The nanobody studied here covers a patch on a STAS domain-containing protein from Coxiellaceae. The patch spans two neighbouring strands, adjoining helices and the chain's C-terminal tail, and mixes hydrophobic side chains, charges and exposed backbone. All structures and outcomes are computed, so however reasonable a binding effect looks, it has not been measured.

Target sequence: MTSNVFKVSGAITFETALALRKRGDRWIEKEKDILVDFQAVDQCNSAGLAVMTAWLRKAKRLNKSIGFIKIPSSLRVIAAVCGMTEILGIE

Starting nanobody: EVQLVESGGGLVQAGGSLRLSCAASGSIGIIIFRRWYRQAPGKQRELVASINLYGLTRYVDSVKGRFTISRDNAENTLYLQMNSLKPEDTAVYYCWDVRSTSSNYDYWGQGTQVTVSS

The two are predicted to dock like this:
């Protein structure tokens, strides 16, 4: 079992979220353990939280592990306001 | 700074048991994944067992039914109970943690030697 890092880049907005969600869905279907790296994300809003939540639900349904690393401070703040830091495994 | 320290390795005869421990210091934050890896001489490091934030465990087929990964969240300690040991299990065993941070996200221990004699 090997962790693959799924790198996300650019802006995460409602216009880009569906394509990003589908790409991550394929990674989740293919791998058992997934780390999603947000280092190259330059702009995001609540669409990012929605995509992360969708991926978490899919991973749980498929009995797979997903983790989120290098999350932008703006998205960490949104997650904290929504009470989602523990469920998403972020600080 | 996060430091991981393995212990519990040693020399044991085939069929015996060992329990490895991995103590984490500086346990600030949420640990997403915790894993045991091993590296035999001349071979690449391979995954042995993992446990995630929600307690889901996974094992490589060669140890399934013989090894058990577990954790003590209050002490930030990871365990590997190794039963029915075989000479093929001889390796340096490493623990590995993933944390959600903005900088270095994964940490390795220094390793503990396990030697199984026939």
């Amino acid at each position: 079992m090997t962790s693959n890092v799924f790198k996300v880049s650019g802006a995460i907005t409602f216009e880009t979220a569906l394509a990003l969600r589908k790409r991550g869905d394929r990674w989740i279907e293919k791998e058992k353990d997934i780390l999603v790296d947000f280092q190259a994300v330059d702009q995001c809003n609540s669409a990012g939280l929605a995509v992360m939540t969708a991926w978490l639900r899919k991973a749980k349904r498929l009995n797979k592990s997903i983790g989120f690393i290098k999350i932008p401070s703006s998205l960490r703040v949104i997650a904290a306001v929504c009470g989602m830091t523990e469920i998403l495994g972020i600080e | 700074e996060v430091q991981l320290v393995e212990s519990g390795g040693g020399l044991v005869q085939a069929g015996g048991s060992l329990r490895l421990s991995c103590a984490a210091s500086g346990s600030i934050g949420i640990i997403i994944f915790r894993r045991w890896y091993r590296q035999a001489p001349g071979k690449q490091r391979e995954l042995v067992a993992s446990i995630n934030l929600y307690g889901l465990t996974r094992y490589v087929d060669s140890v399934k039914g013989r090894f058990t990964i577990s954790r003590d969240n209050a002490e930030n300690t990871l365990y590997l109970q190794m039963n029915s040991l075989k000479p093929e299990d001889t390796a340096v065993y490493y623990c590995w943690d993933v944390r959600s941070t903005s900088s270095n996200y994964d940490y390795w221990g220094q390793g503990t030697q396990v030697t199984v004699s026939s």

Numbering runs sequentially along each chain, without an antibody scheme, and mutations always refer to the nanobody. The starting design, which is the first lead, contacts the target through all three complementarity-determining regions (CDRs).

The first variant, R58K in CDR2, is a poorer predicted binder than the start. Arg58 forms a salt bridge with target Asp33, hydrogen-bonds to the backbone of target Asn63 and lies against the like-charged target Lys32. Lysine yields no reliable binding pose, which suggests that positive charge alone cannot replace the branched guanidinium group.

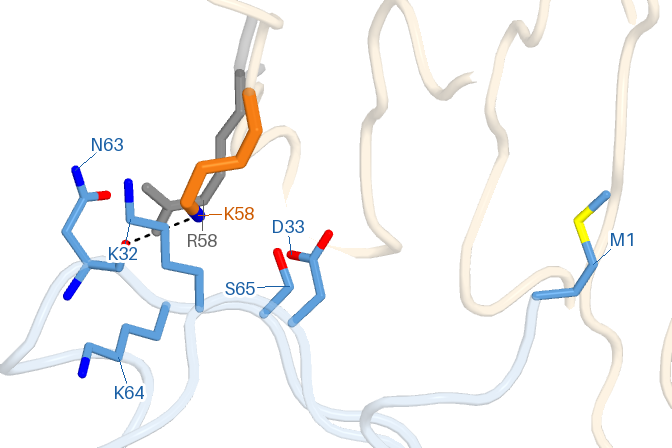
R58K near target Lys32, Asp33 and Asn63, with the old side chain gray, the new one orange and target residues blue. Only one of the repeated predictions is pictured each time, with dashes for its possible hydrogen bonds; a bond that most other predictions lack is treated as absent in the text.

I30R, in CDR1, is predicted to diminish binding. Ile30 rests on target Gly89 and makes a backbone hydrogen bond to target Glu91. Arginine might seem suited to this acidic tail, but the complex no longer models convincingly, perhaps because the long side chain fits poorly.

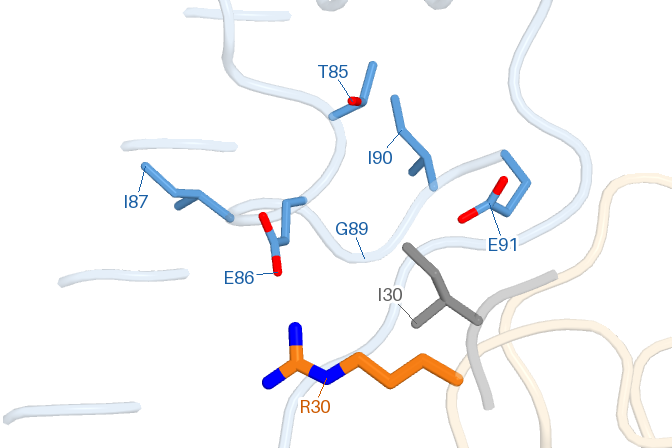
I30R beside target Glu86, Gly89 and Glu91.

The CDR2 pair Y54L/Y59R is predicted to be harmful. Tyr54 lies against the target's helical Leu56 and Lys60 and hydrogen-bonds to the backbone of its Ile87, whereas Tyr59 has no consistent contact. The variant's pose is uncertain, and neither mutation can be singled out.

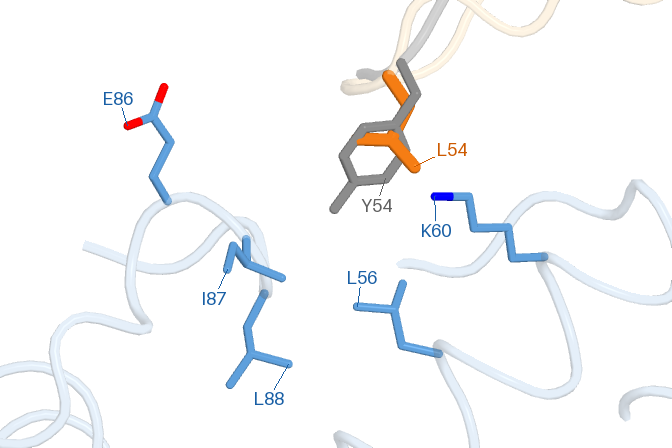
Y54L among target Leu56, Lys60 and Ile87.

I30S/V98A also gives a poorer predicted binder. Ile30 covers target Gly89, and Val98 in CDR3 touches target Leu35. Both replacements remove hydrophobic surface, a possible reason why no dependable pose emerges.

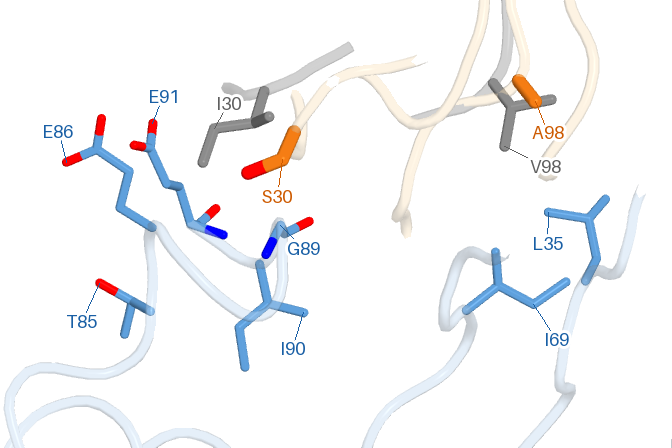
I30S/V98A with target Leu35, Gly89 and Glu91.

R58I is predicted to diminish binding. Isoleucine can supply neither arginine's salt bridge to target Asp33 nor its side-chain hydrogen bond, and the docking becomes uncertain. Both substitutions tried here therefore point to arginine as the better fit.

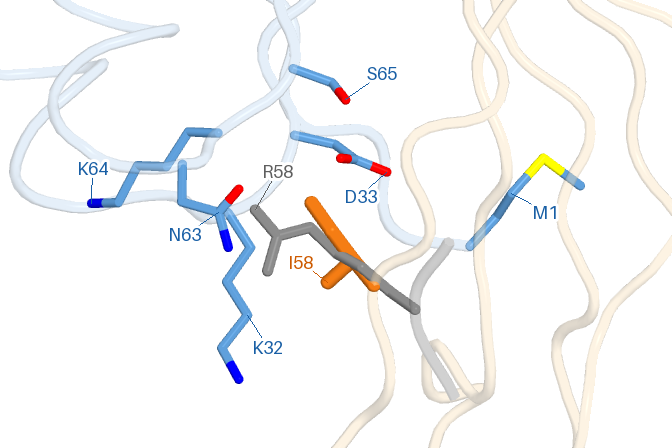
R58I near target Lys32, Asp33 and Asn63.

G29K/N52W is predicted to boost binding greatly and becomes the current lead. In CDR2, Asn52 contacts only target Ser65, whereas Trp52 spans the target's Leu56, Lys60, Ser65 and Ile66 and hydrogen-bonds to the Ile66 backbone. Lys29 in CDR1, like the glycine before it, only grazes target Glu91. The indole bridging helix and strand is the likelier source of the gain, although the mutations arrive together.

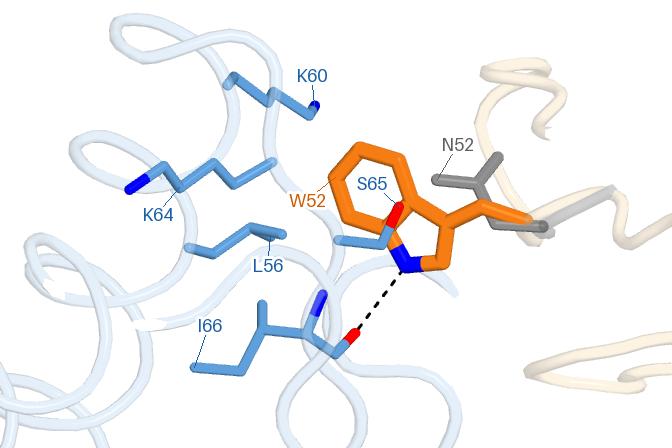
N52W among target Leu56, Lys60, Ser65 and Ile66.

Against this lead, I32V/S100V is predicted to be harmful. Ile32 in CDR1 sits on target Gly67, which the shorter valine hardly reaches. Ser100 in CDR3 hydrogen-bonds to the backbone of target Phe68 and, through its own backbone, to target Arg76. Val100 trades these bonds for contact with target Ile90. Either loss could matter.

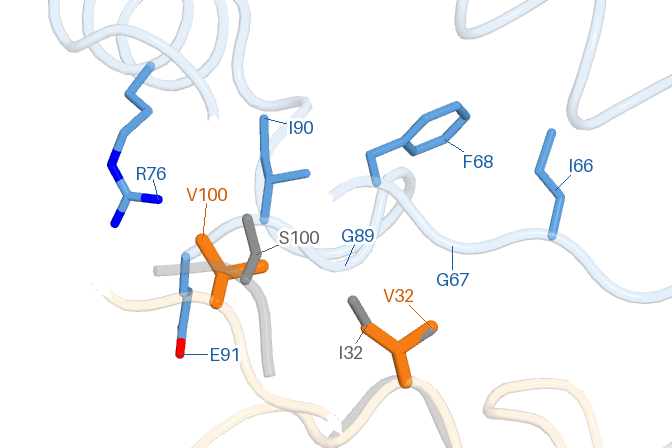
I32V/S100V near target Gly67, Phe68, Arg76 and Ile90.

I32N/S100D is a much poorer predicted binder. Polar Asn32 only brushes the target strand, and Asp100 replaces serine's bonds with one to the backbone of target Ile71. The salt bridge from nanobody Arg35 to target Asp33 also disappears, suggesting a disturbance beyond the mutated sites.

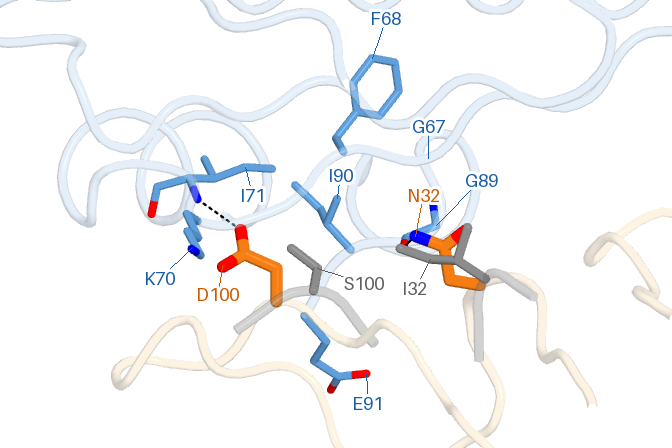
I32N/S100D near target Gly67, Phe68 and Ile71.

I32V/Y54D is predicted to diminish binding sharply, and no reliable pose remains. Valine shortens the side chain over target Gly67, while aspartate puts a charge where tyrosine covers target Leu56 and Lys60. Burying that charge may be costly, but its effect is not isolated.

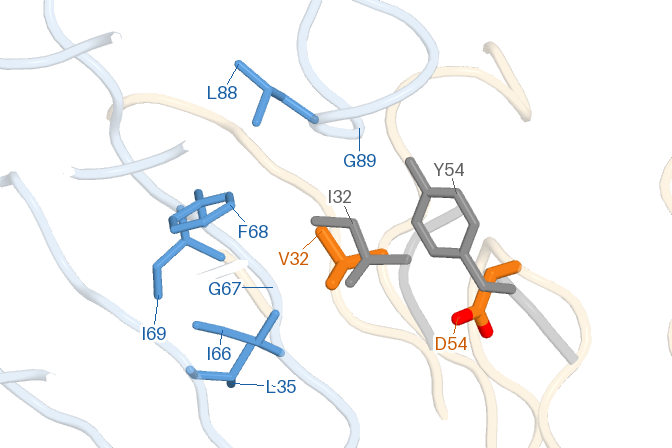
I32V/Y54D with target Ile66, Gly67 and Leu88.

R58K/S100F is likewise predicted to be very harmful. Lys58 keeps the salt bridge to target Asp33 but loses arginine's hydrogen bonds to the backbone of target Lys32 and Asn63. Phe100 leans on target Arg76 and Glu91 without serine's hydrogen bonds, and nanobody Thr101 loses its backbone pairing with target Lys70. The added bulk apparently cannot replace these directional interactions.

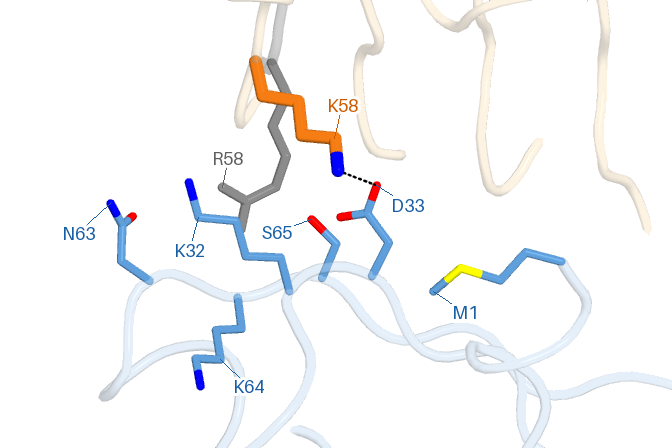
R58K beside target Lys32, Asp33 and Asn63.

F33G, in CDR1, makes a far poorer predicted binder. Phe33 lies across both target strands, touching their Asp33, Leu35, Ser65 and Ile66. Glycine removes the whole side chain and leaves the pose unresolved, implying that this ring anchors the interface.

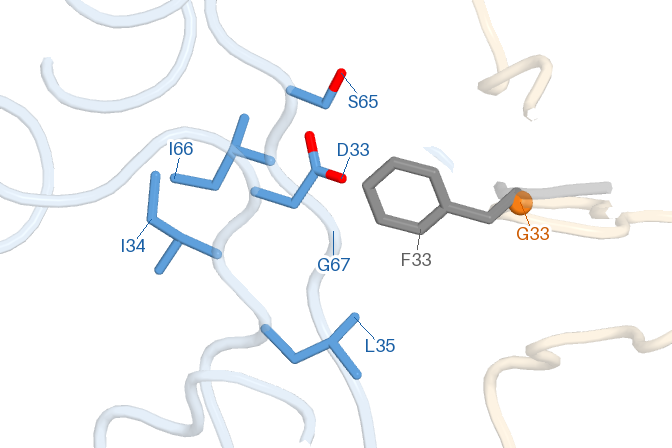
F33G over target Asp33, Leu35, Ser65 and Ile66.

F33W/L53Y is predicted to boost binding and is carried forward. Trp33 keeps phenylalanine's contacts, adds target Ile34 and hydrogen-bonds to target Ser65. In CDR2, Tyr53 settles on target Gly89, which leucine scarcely reaches. Both larger rings plausibly contribute.

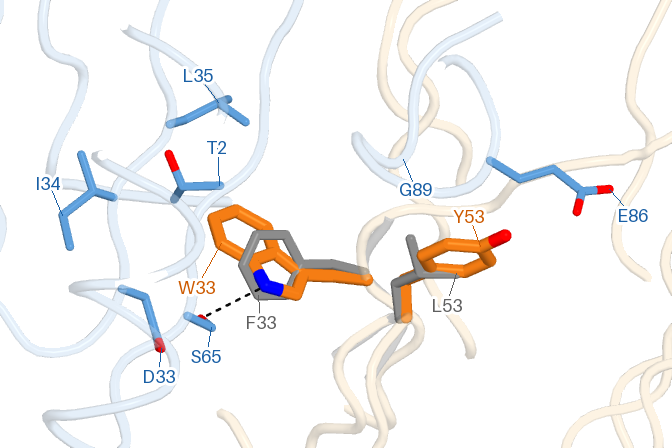
F33W/L53Y with target Asp33, Ile34, Leu35, Ser65 and Gly89.

Y54L is predicted to be helpful and joins the current lead. Of tyrosine's contacts, leucine keeps only target Lys60, giving up hydrogen bonds to the backbone of target Ile87 and Gly89. However, nanobody Tyr53 now contacts and hydrogen-bonds to target Ile87, so the smaller residue may make room for its neighbour. The earlier loss with Y54L could reflect the accompanying Y59R or a background that lacked Tyr53.

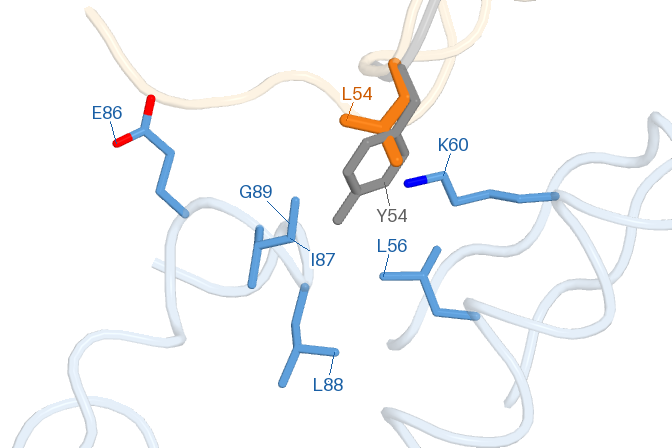
Y54L near target Lys60, Ile87 and Gly89.

Reverting two positions with K29G/Y53L is predicted to diminish binding. Tyr53 lies along target Ile87, Leu88 and Gly89 and hydrogen-bonds to their backbone, whereas leucine only skims them. Gly29 also gives up lysine's contact with target Glu91, so this variant alone cannot divide the blame.

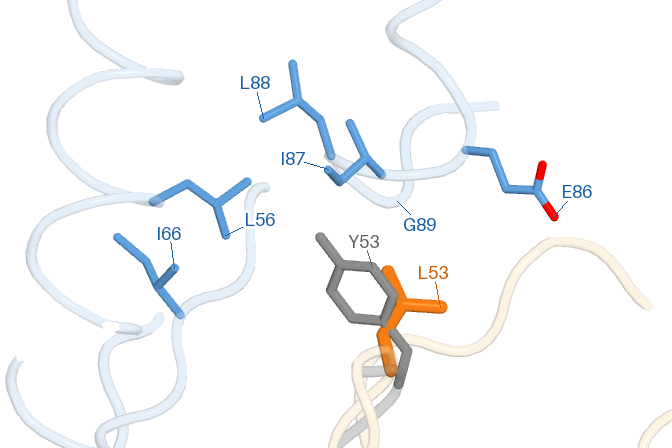
Y53L beside target Ile87, Leu88 and Gly89.

K29G by itself is predicted to be harmless but brings no gain, so the lead keeps lysine. The contact with target Glu91 appears dispensable. This points to Y53L as the cause of the preceding loss and supports Trp52 as the source of the earlier large gain.

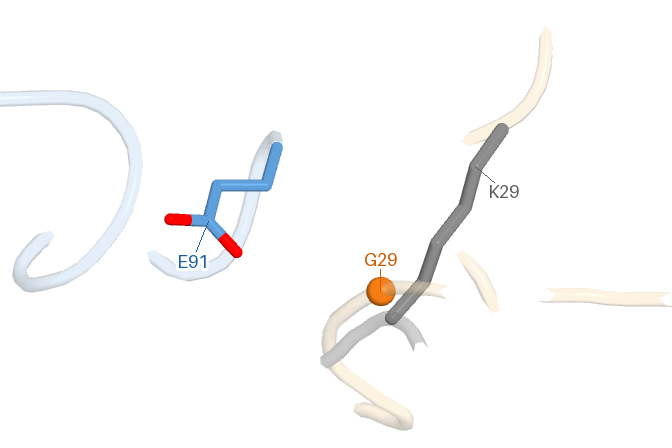
K29G next to target Glu91.

K29G/S103D leaves predicted binding about the same, and the current lead stands. Gly29 again has little contact with target Glu91. In CDR3, Asp103 only brushes target Lys70, as serine does, so the opposite charges form no modelled salt bridge.

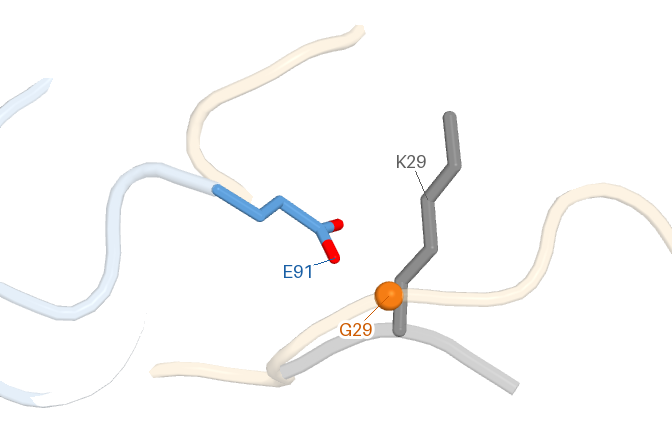
K29G with target Glu91.

K29G/I30T is also predicted to be neutral and is not adopted. Thr30 stays on target Gly89 but loses isoleucine's contacts with target Glu86 and Glu91, including the backbone hydrogen bond. Threonine is β-branched like isoleucine and may preserve enough of its shape, unlike the arginine and serine tried in the starting background.

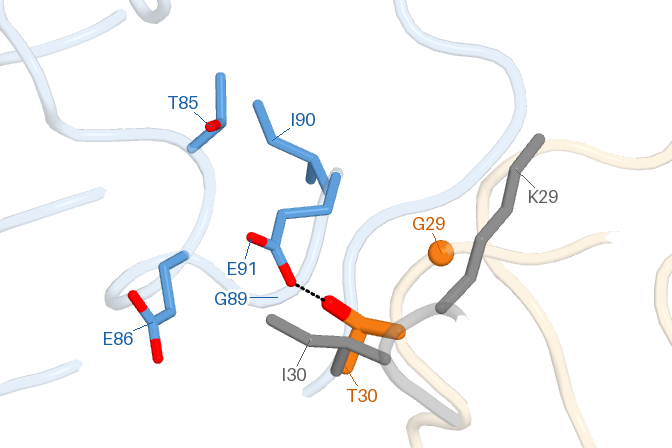
K29G/I30T near target Glu86, Gly89 and Glu91.

W33H is predicted to diminish binding severely. Histidine still touches target Leu35, Ser65 and Ile66 and gains a hydrogen bond to the backbone of target Ile34. It loses contact with target Asp33 and Gly67, along with the hydrogen bond to target Ser65. The smaller, more polar ring probably covers too little of the strands.

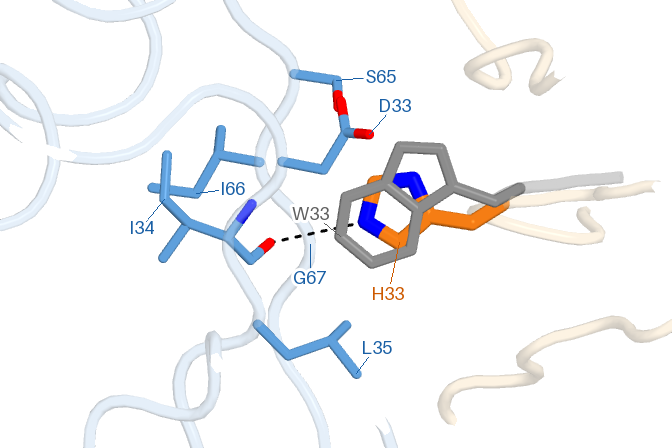
W33H over target Asp33, Ile34, Leu35, Ser65 and Gly67.

The best design overall carries G29K/F33W/N52W/L53Y/Y54L. It is a far better predicted binder than the start, with a confidently modelled interface.

Final nanobody: EVQLVESGGGLVQAGGSLRLSCAASGSIKIIIWRRWYRQAPGKQRELVASIWYLGLTRYVDSVKGRFTISRDNAENTLYLQMNSLKPEDTAVYYCWDVRSTSSNYDYWGQGTQVTVSS

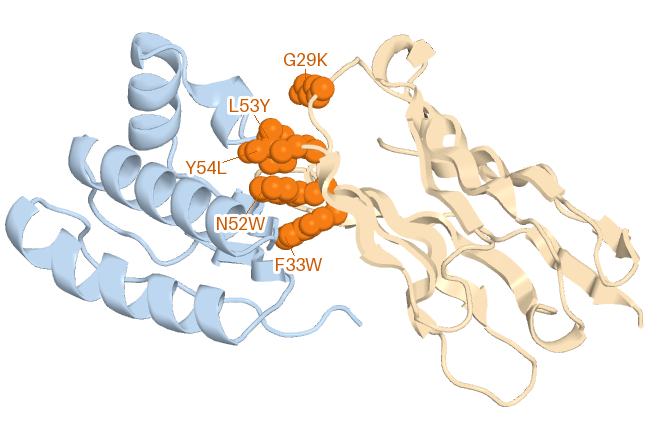
The whole final complex, with the target pale blue, the nanobody pale orange and side chains that differ from the start as orange spheres.

For this target, the predictions favor three large aromatic side chains on the nanobody. Trp33 covers the two strands, Trp52 bridges strand and helix, and Tyr53 reaches the backbone from target Ile87 to Gly89. Beside that tyrosine, leucine is preferred at position 54. Around this core, the models favor keeping Arg58, which shares target Asp33 with nanobody Arg35. Ile32 and the small, hydrogen-bonding Ser100 also seem worth retaining, although they are changed only in combinations.

Nanobody positions 29 and 103 tolerate the changes tried, and position 30 accepts isoleucine or threonine. The predictions argue against smaller residues at 33 or 53, lysine or isoleucine at 58, arginine at 30 and, less certainly, aspartate at 54. Added charges show no clear predicted benefit, even near an opposite charge on the target; broad contact combined with well-placed hydrogen bonds fares better.